# Nanobody mutations at an interface with Trichuris major sperm protein

The target is the major sperm protein of Trichuris.

Target sequence: MAKQMPADIKTEPLDKLYFNAPFKEKKNYKIAVTNTGAKPLAWCVKSTNVSRISFDPSAGVLDANETFMFTAVTEVFEPTPENLKQDQITIEWILAPDGEGRKFNREWMQRDVIVRRKHITVFYNP

Starting nanobody sequence: QVQLVESGGGLVQAEGSLRLSCLVSGDTSNVQSMGWYRQAPGKQREFVARINFLDKTNYADSVRGRFTISKDNSKKTLYLQMGSLQPEDTAVYYCRLRRVEIYWGQGTQVTVSS

Predicted starting complex, target first:
């Protein structure tokens, strides 16, 4: 049997997020995610720089046509040429399993399911 | 945390109207959406209507054109105006609020007689 493809998501920002100096305080950046399909999606988010970029919340469920806004939180750091290279935020999503509630379960992502991914590039402006 | 109290349900004749209210109390920071769901006896709870933080509305196909969701932020109240009611609209109607977590009200019974 063919696995069912999750519908696409839309994000705001579309594909780029800019973190501006100074980097001496924690900063919050809002990211909105919309389920464009008719079936619920389970999503999670991660970054290439886990010590610098965290998310609140980092996972959830989106009902049909639902938009949810989560926060990317940047930590304080001292900028150097090496640590100002681009980072990447990745949103992963699957069809939410039928009949298992609406609270995200990380085990769902480990099943034999189609996982879709969308990337947002993080740029640092010194 | 957040408490939701529904009111306005009752018995109404087919083709009639009702307006449901949901009073929201507690911490309403970062509300993502509010909405109405319903559950008929022996059935699963189903989506009816939602309004999000951008004031965008969504409706189930079965109620589109007959029901209107709205909110009054000054009164911390969510509304569902239900028109052209049919017996299949009979259900317990639940208010739902989403922040990071999901909160539900206790529900209000709507009964539509033929």
């Amino acid at each position: 049997m063919a696995k069912q493809m999750p519908a696409d998501i839309k994000t705001e920002p579309l594909d780029k997020l800019y973190f501006n100096a100074p980097f001496k305080e924690k900063k919050n950046y809002k990211i909105a995610v919309t389920n464009t399909g008719a079936k619920p999606l389970a999503w999670c988010v991660k970054s290439t720089n886990v010590s610098r970029i965290s998310f609140d919340p980092s996972a959830g469920v989106l009902d049909a046509n639902e938009t949810f806004m989560f926060t990317a939180v940047t930590e304080v750091f001292e900028p150097t040429p090496e640590n100002l290279k681009q980072d990447q935020i990745t949103i992963e999503w699957i069809l939410a399993p039928d009949g298992e509630g609406r609270k995200f379960n990380r085990e769902w992502m480990q099943r034999d399911v189609i996982v879709r991914r969308k990337h947002i590039t993080v740029f640092y402006n010194p | 945390q957040v408490q939701l109290v529904e009111s306005g349900g009752g018995l109404v004749q087919a083709e009639g109207s009702l307006r449901l209210s949901c009073l929201v109390s507690g911490d309403t920071s970062n509300v993502q959406s509010m909405g109405w769901y319903r559950q008929a006896p022996g059935k699963q709870r189903e989506f009816v209507a939602r309004i999000n933080f951008l004031d965008k509305t969504n409706y189930a196909d079965s109620v589109r054109g007959r029901f209107t969701i709205s909110k009054d932020n000054s009164k911390k109240t969510l509304y569902l105006q239900m028109g052209s009611l049919q017996p299949e609209d009979t259900a317990v109607y639940y208010c739902r609020l989403r922040r990071v977590e999901i909160y539900w009200g206790q529900g209000t019974q709507v009964t539509v007689s033929s």

All structures and binding outcomes here are computational predictions, and none has been measured.

## CDR1 and CDR3 against the target's strands and loops

The first mutant carries Q32F in CDR1 (residues are numbered sequentially along each chain). Binder Q32 rests against target F68 and M69 and hydrogen-bonds to the M69 backbone. The mutation is predicted to weaken binding greatly, and the starting design remains the current lead. The mutant cannot be placed reliably on the target, probably because a phenyl ring adds bulk and cannot make that hydrogen bond.

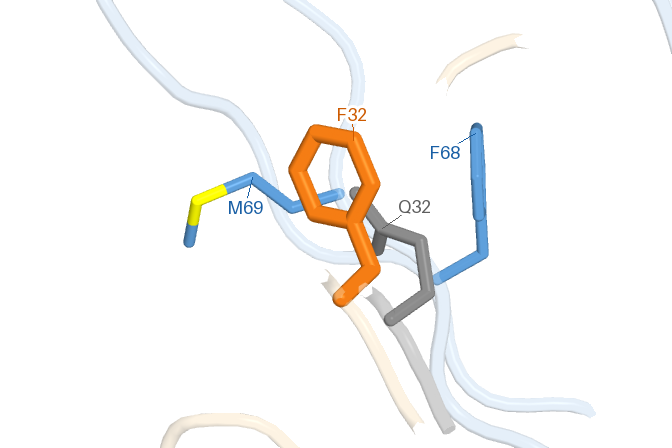
Q32F beside target F68 and M69, with the old side chain in gray, the new one in orange and target residues in blue. Each close-up shows one of several predicted models, with close polar atoms joined by dashes; the text goes by what most predictions agree on, which may be fewer bonds.

In CDR3, I102Q replaces an isoleucine that only grazes the target's R102. Binding is predicted to weaken, so the isoleucine stays. Glutamine does settle against that arginine, and the contacts alone do not explain the loss.

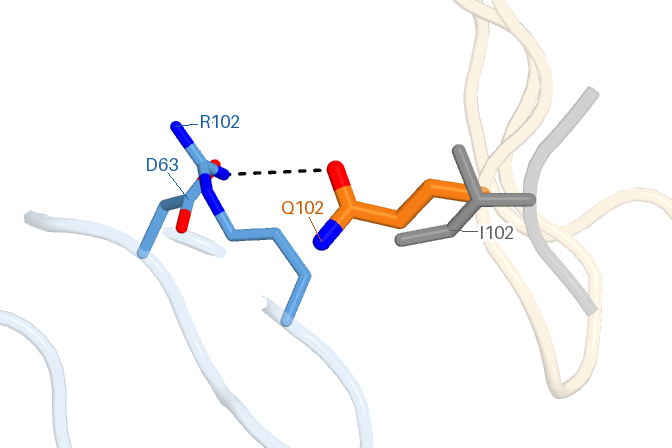
Binder mutation I102Q with target D63 and R102.

I102D puts a negative charge at the same lightly touching position. This is predicted to destabilize the complex and is set aside. Although aspartate could in principle pair with target R102, no dependable binding arrangement emerges. Together with glutamine, it suggests that this position prefers a more hydrophobic side chain.

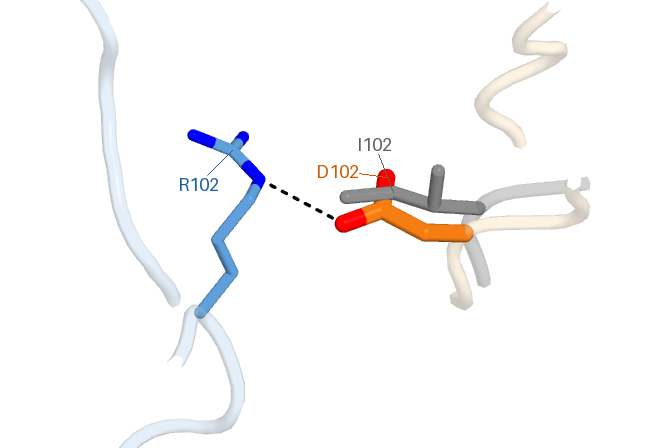
Binder mutation I102D with target R102.

S33R lengthens a CDR1 residue that just brushes target E66. The mutant is predicted to bind far more weakly than the current lead, and its position on the target is uncertain. The charges look complementary, but a site that holds serine may have no room for arginine.

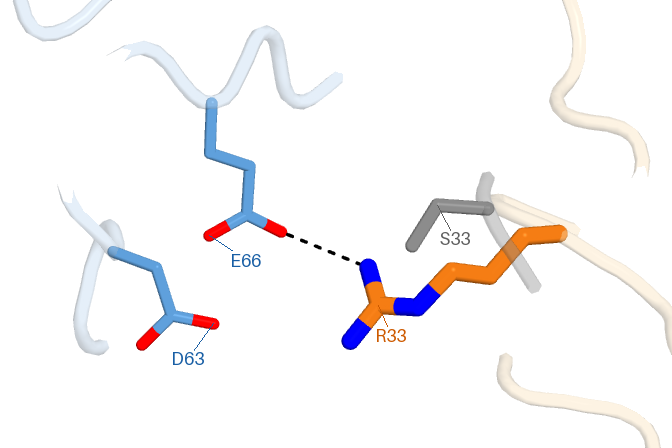
S33R near target D63 and E66.

R98F alters a CDR3 arginine that forms a salt bridge with target E66, hydrogen-bonds to the V61 backbone and lies against F68. A large destabilization is predicted, so R98 is retained. The model finds no convincing fit for the mutant. Phenylalanine might preserve the packing, but it can replace neither polar interaction.

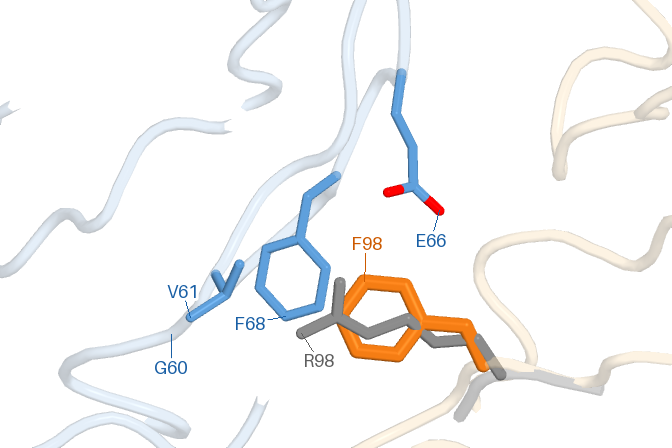
R98F among target G60, V61, E66 and F68.

Q32N shortens the glutamine that lies on target F68 and M69 and bonds to the M69 backbone. It is predicted to weaken binding, and the current lead stands. The new contacts cannot be assigned with confidence. Asparagine keeps the amide but is one methylene shorter, which may leave the backbone out of reach.

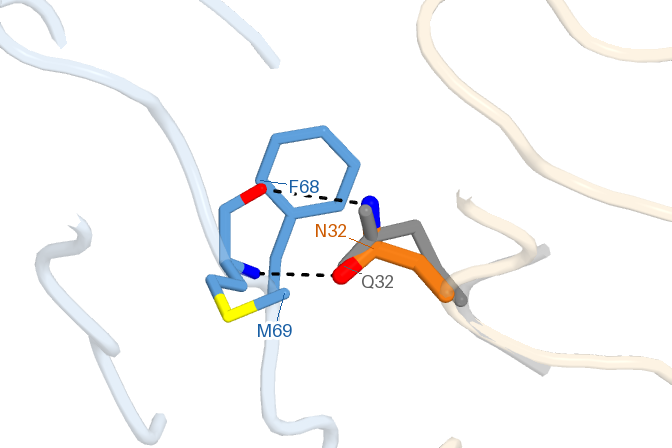
Q32N beside target F68 and M69.

## CDR2 and the acidic patch around target D63 and E66

F53Q removes a CDR2 ring that sits on target T67 and M69. The complex is predicted to be destabilized, so phenylalanine stays. Glutamine makes no lasting contact with the target, suggesting that this face of the strand needs a nonpolar partner.

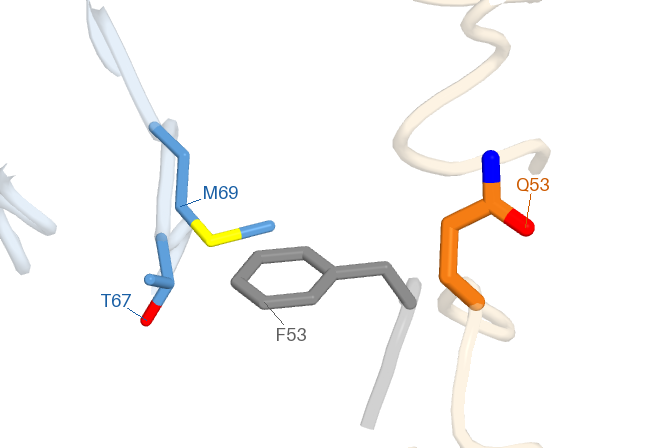
F53Q opposite target T67 and M69.

R50Y replaces a CDR2 arginine that hydrogen-bonds to the backbone of target A64 and leans on E66. Predicted binding weakens sharply, and the mutation is dropped. No well-defined complex results. A rigid, neutral ring is probably a poor substitute for a flexible, positive side chain beside an acidic surface.

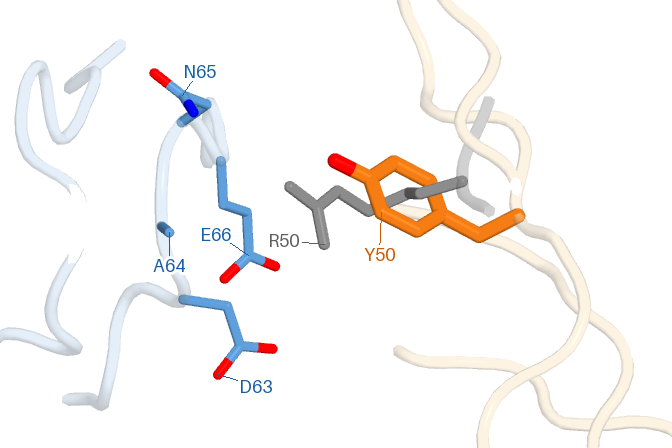
R50Y with target D63, A64, N65 and E66.

In CDR3, R96F exchanges the arginine that forms a salt bridge with target D63. This is predicted to destabilize the complex severely, leaving the current lead in place. The mutant has no trustworthy docked position, plausibly because phenylalanine offers the carboxylate no compensating charge.

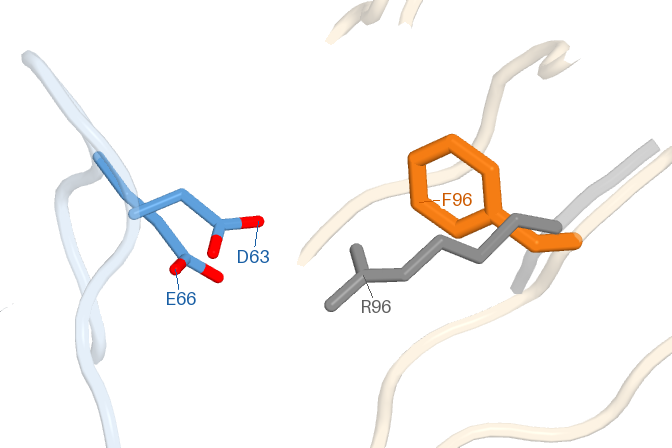
R96F near target D63 and E66.

N52Q extends a CDR2 asparagine that scarcely reaches target T67. The mutation is predicted to strengthen binding, and this mutant becomes the current lead. Q52 packs against T67 and hydrogen-bonds to its backbone. The extra methylene likely brings the same amide chemistry within bonding distance of the strand.

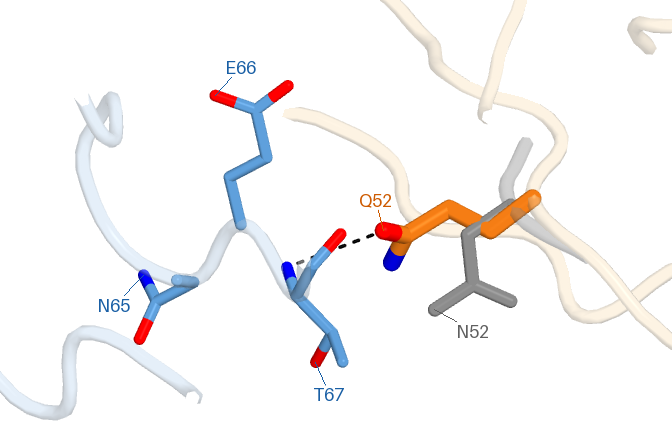
N52Q alongside target N65, E66 and T67.

With Q52 in place, R50S trims the arginine that rests on target E66. Binding is predicted to be much weaker, so R50 is kept. How this mutant would sit is unresolved. Since both a large and a small neutral replacement fare badly, arginine's charge and reach probably matter more than bulk alone.

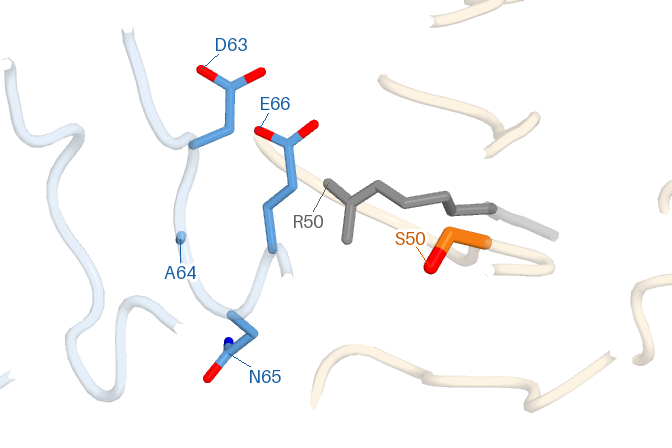
R50S with target D63, A64, N65 and E66.

## CDR3 and CDR2 around the target's strands

R99P changes a CDR3 residue in only glancing contact with target F68. It is predicted to destabilize the complex and is not carried forward. Proline touches F68 just as lightly, so the contacts give no explanation. Its ring restricts the backbone and may disturb the loop that presents binder R98 and V100.

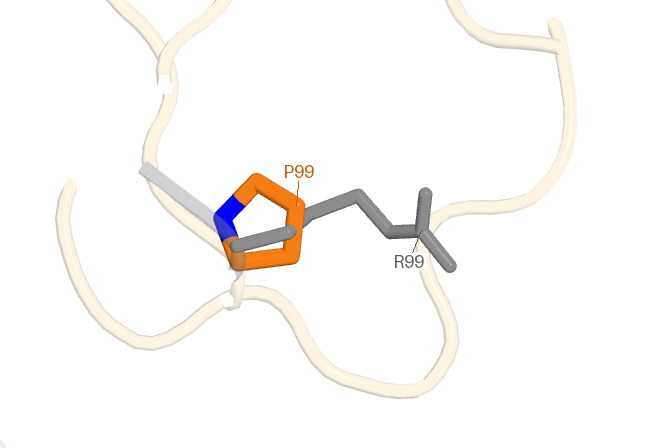
R99P in the binder, with no target residue near enough to be drawn.

F53M swaps the ring lying on target T67 and M69 for a flexible, nonpolar chain. Predicted binding is essentially unchanged, and the current lead keeps F53. Methionine packs against M69 but no longer against T67. Set beside the glutamine mutant, this suggests that hydrophobic contact matters more here than aromaticity.

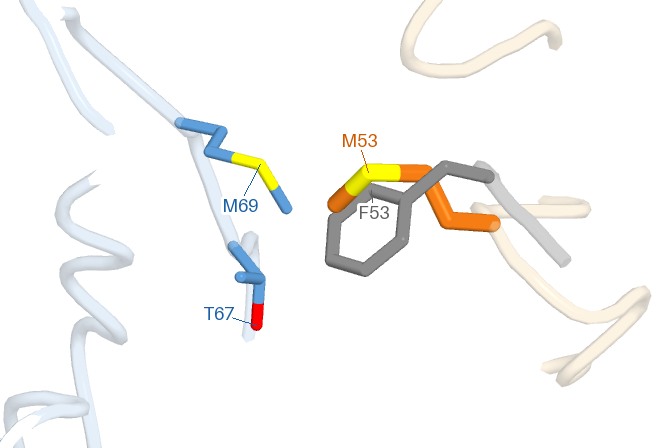
F53M opposite target T67 and M69.

Next along CDR2, L54R replaces a leucine that has no consistent partner on the target. The change is predicted to stabilize the complex, and R54 joins Q52 in the current lead. The arginine forms a salt bridge with target E12. Its length and charge apparently let it engage an acidic residue that leucine leaves unused.

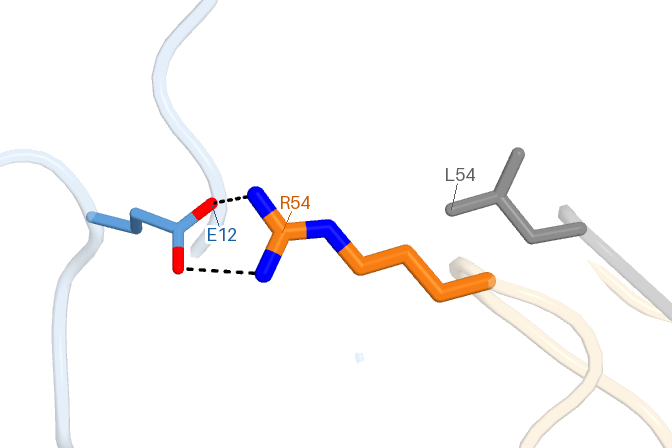
L54R with target E12.

## CDR1 and the flank of CDR3

Q32G removes the side chain that contacts target F68 and M69 and bonds to the M69 backbone. It is predicted to weaken binding drastically, so Q32 remains. No reliable binding geometry is found. Glycine gives up both the packing and the amide, and it may also loosen CDR1. All three replacements point to a need for glutamine's particular length and polar tip.

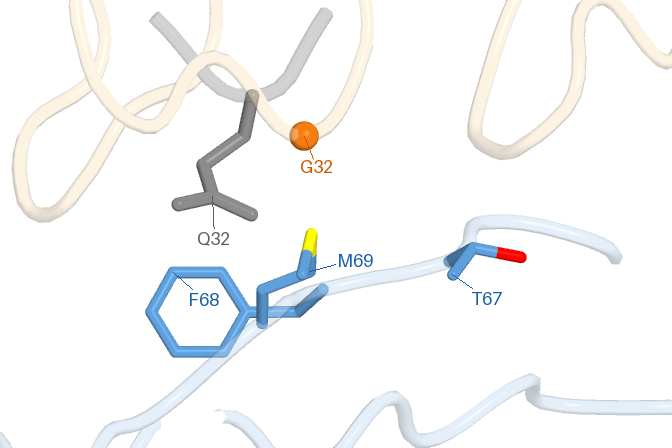
Q32G beside target T67, F68 and M69.

S33K places lysine where serine makes only faint contact with target E66. The prediction is a strongly destabilized complex, and serine is retained. As with arginine here, the binder's placement is unclear. A long, positive side chain may crowd the interface or be repelled by the binder arginines already gathered around E66.

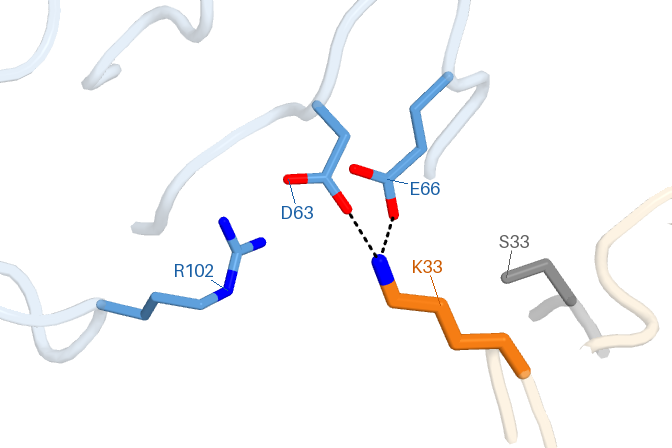
S33K near target D63, E66 and R102.

I102Y replaces the CDR3 isoleucine, which in the current lead lies against target R102. Binding is predicted to strengthen, and the mutation is kept. Tyrosine packs on the same arginine, so no new partner accounts for the gain. A broad aromatic face may suit the guanidinium group through a cation–π interaction, while supplying hydrophobic surface that glutamine and aspartate lack.

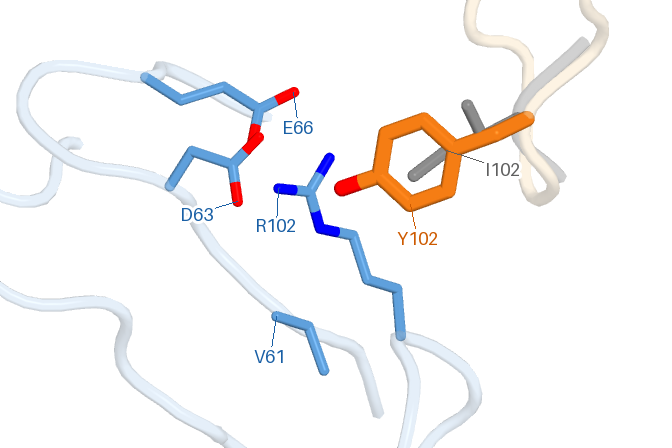
Binder mutation I102Y with target V61, D63, E66 and R102.

## The interface as a whole

The best design combines N52Q, L54R and I102Y. It is predicted to bind far more strongly than the starting nanobody, and its interface is modelled with confidence.

Final sequence: QVQLVESGGGLVQAEGSLRLSCLVSGDTSNVQSMGWYRQAPGKQREFVARIQFRDKTNYADSVRGRFTISKDNSKKTLYLQMGSLQPEDTAVYYCRLRRVEYYWGQGTQVTVSS

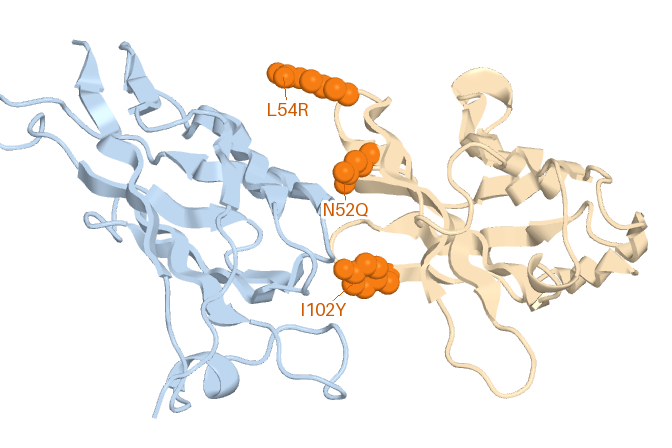
The final complex, with the target in pale blue, the binder in pale orange and the side chains from N52Q, L54R and I102Y as orange spheres.

The predictions favor a binder that meets the target's acidic residues with well-placed arginines. In the final model, binder R96 forms salt bridges with target D63 and E66, despite lying near the like charge of target R102. Binder R98 pairs with E66, bonds to the V61 backbone and rests on F68. Binder R50 lies against E66 and bonds to the A64 backbone, while R54 reaches target E12.

Along the target strand from N65 to M69, the favored side chains are amides long enough to reach the backbone: binder Q32 bonds to M69, and Q52 to N65 and T67. Binder position 53 calls for a hydrophobic group, with phenylalanine covering target A32, T67 and M69 and methionine doing about as well when tried. Tyrosine at binder position 102 is the best of the residues tried against target R102. Binder V100 adds packing on target P57, though no mutant tests its importance.

The predictions argue against neutral replacements for binder R50, R96 or R98, changes to the length or chemistry of Q32, glutamine at 53, glutamine or aspartate at 102, and proline at 99. They also disfavor long, positive side chains at 33, even with an acidic target residue nearby. They favor preserving the established polar contacts and building outward from positions that begin with little or no contact.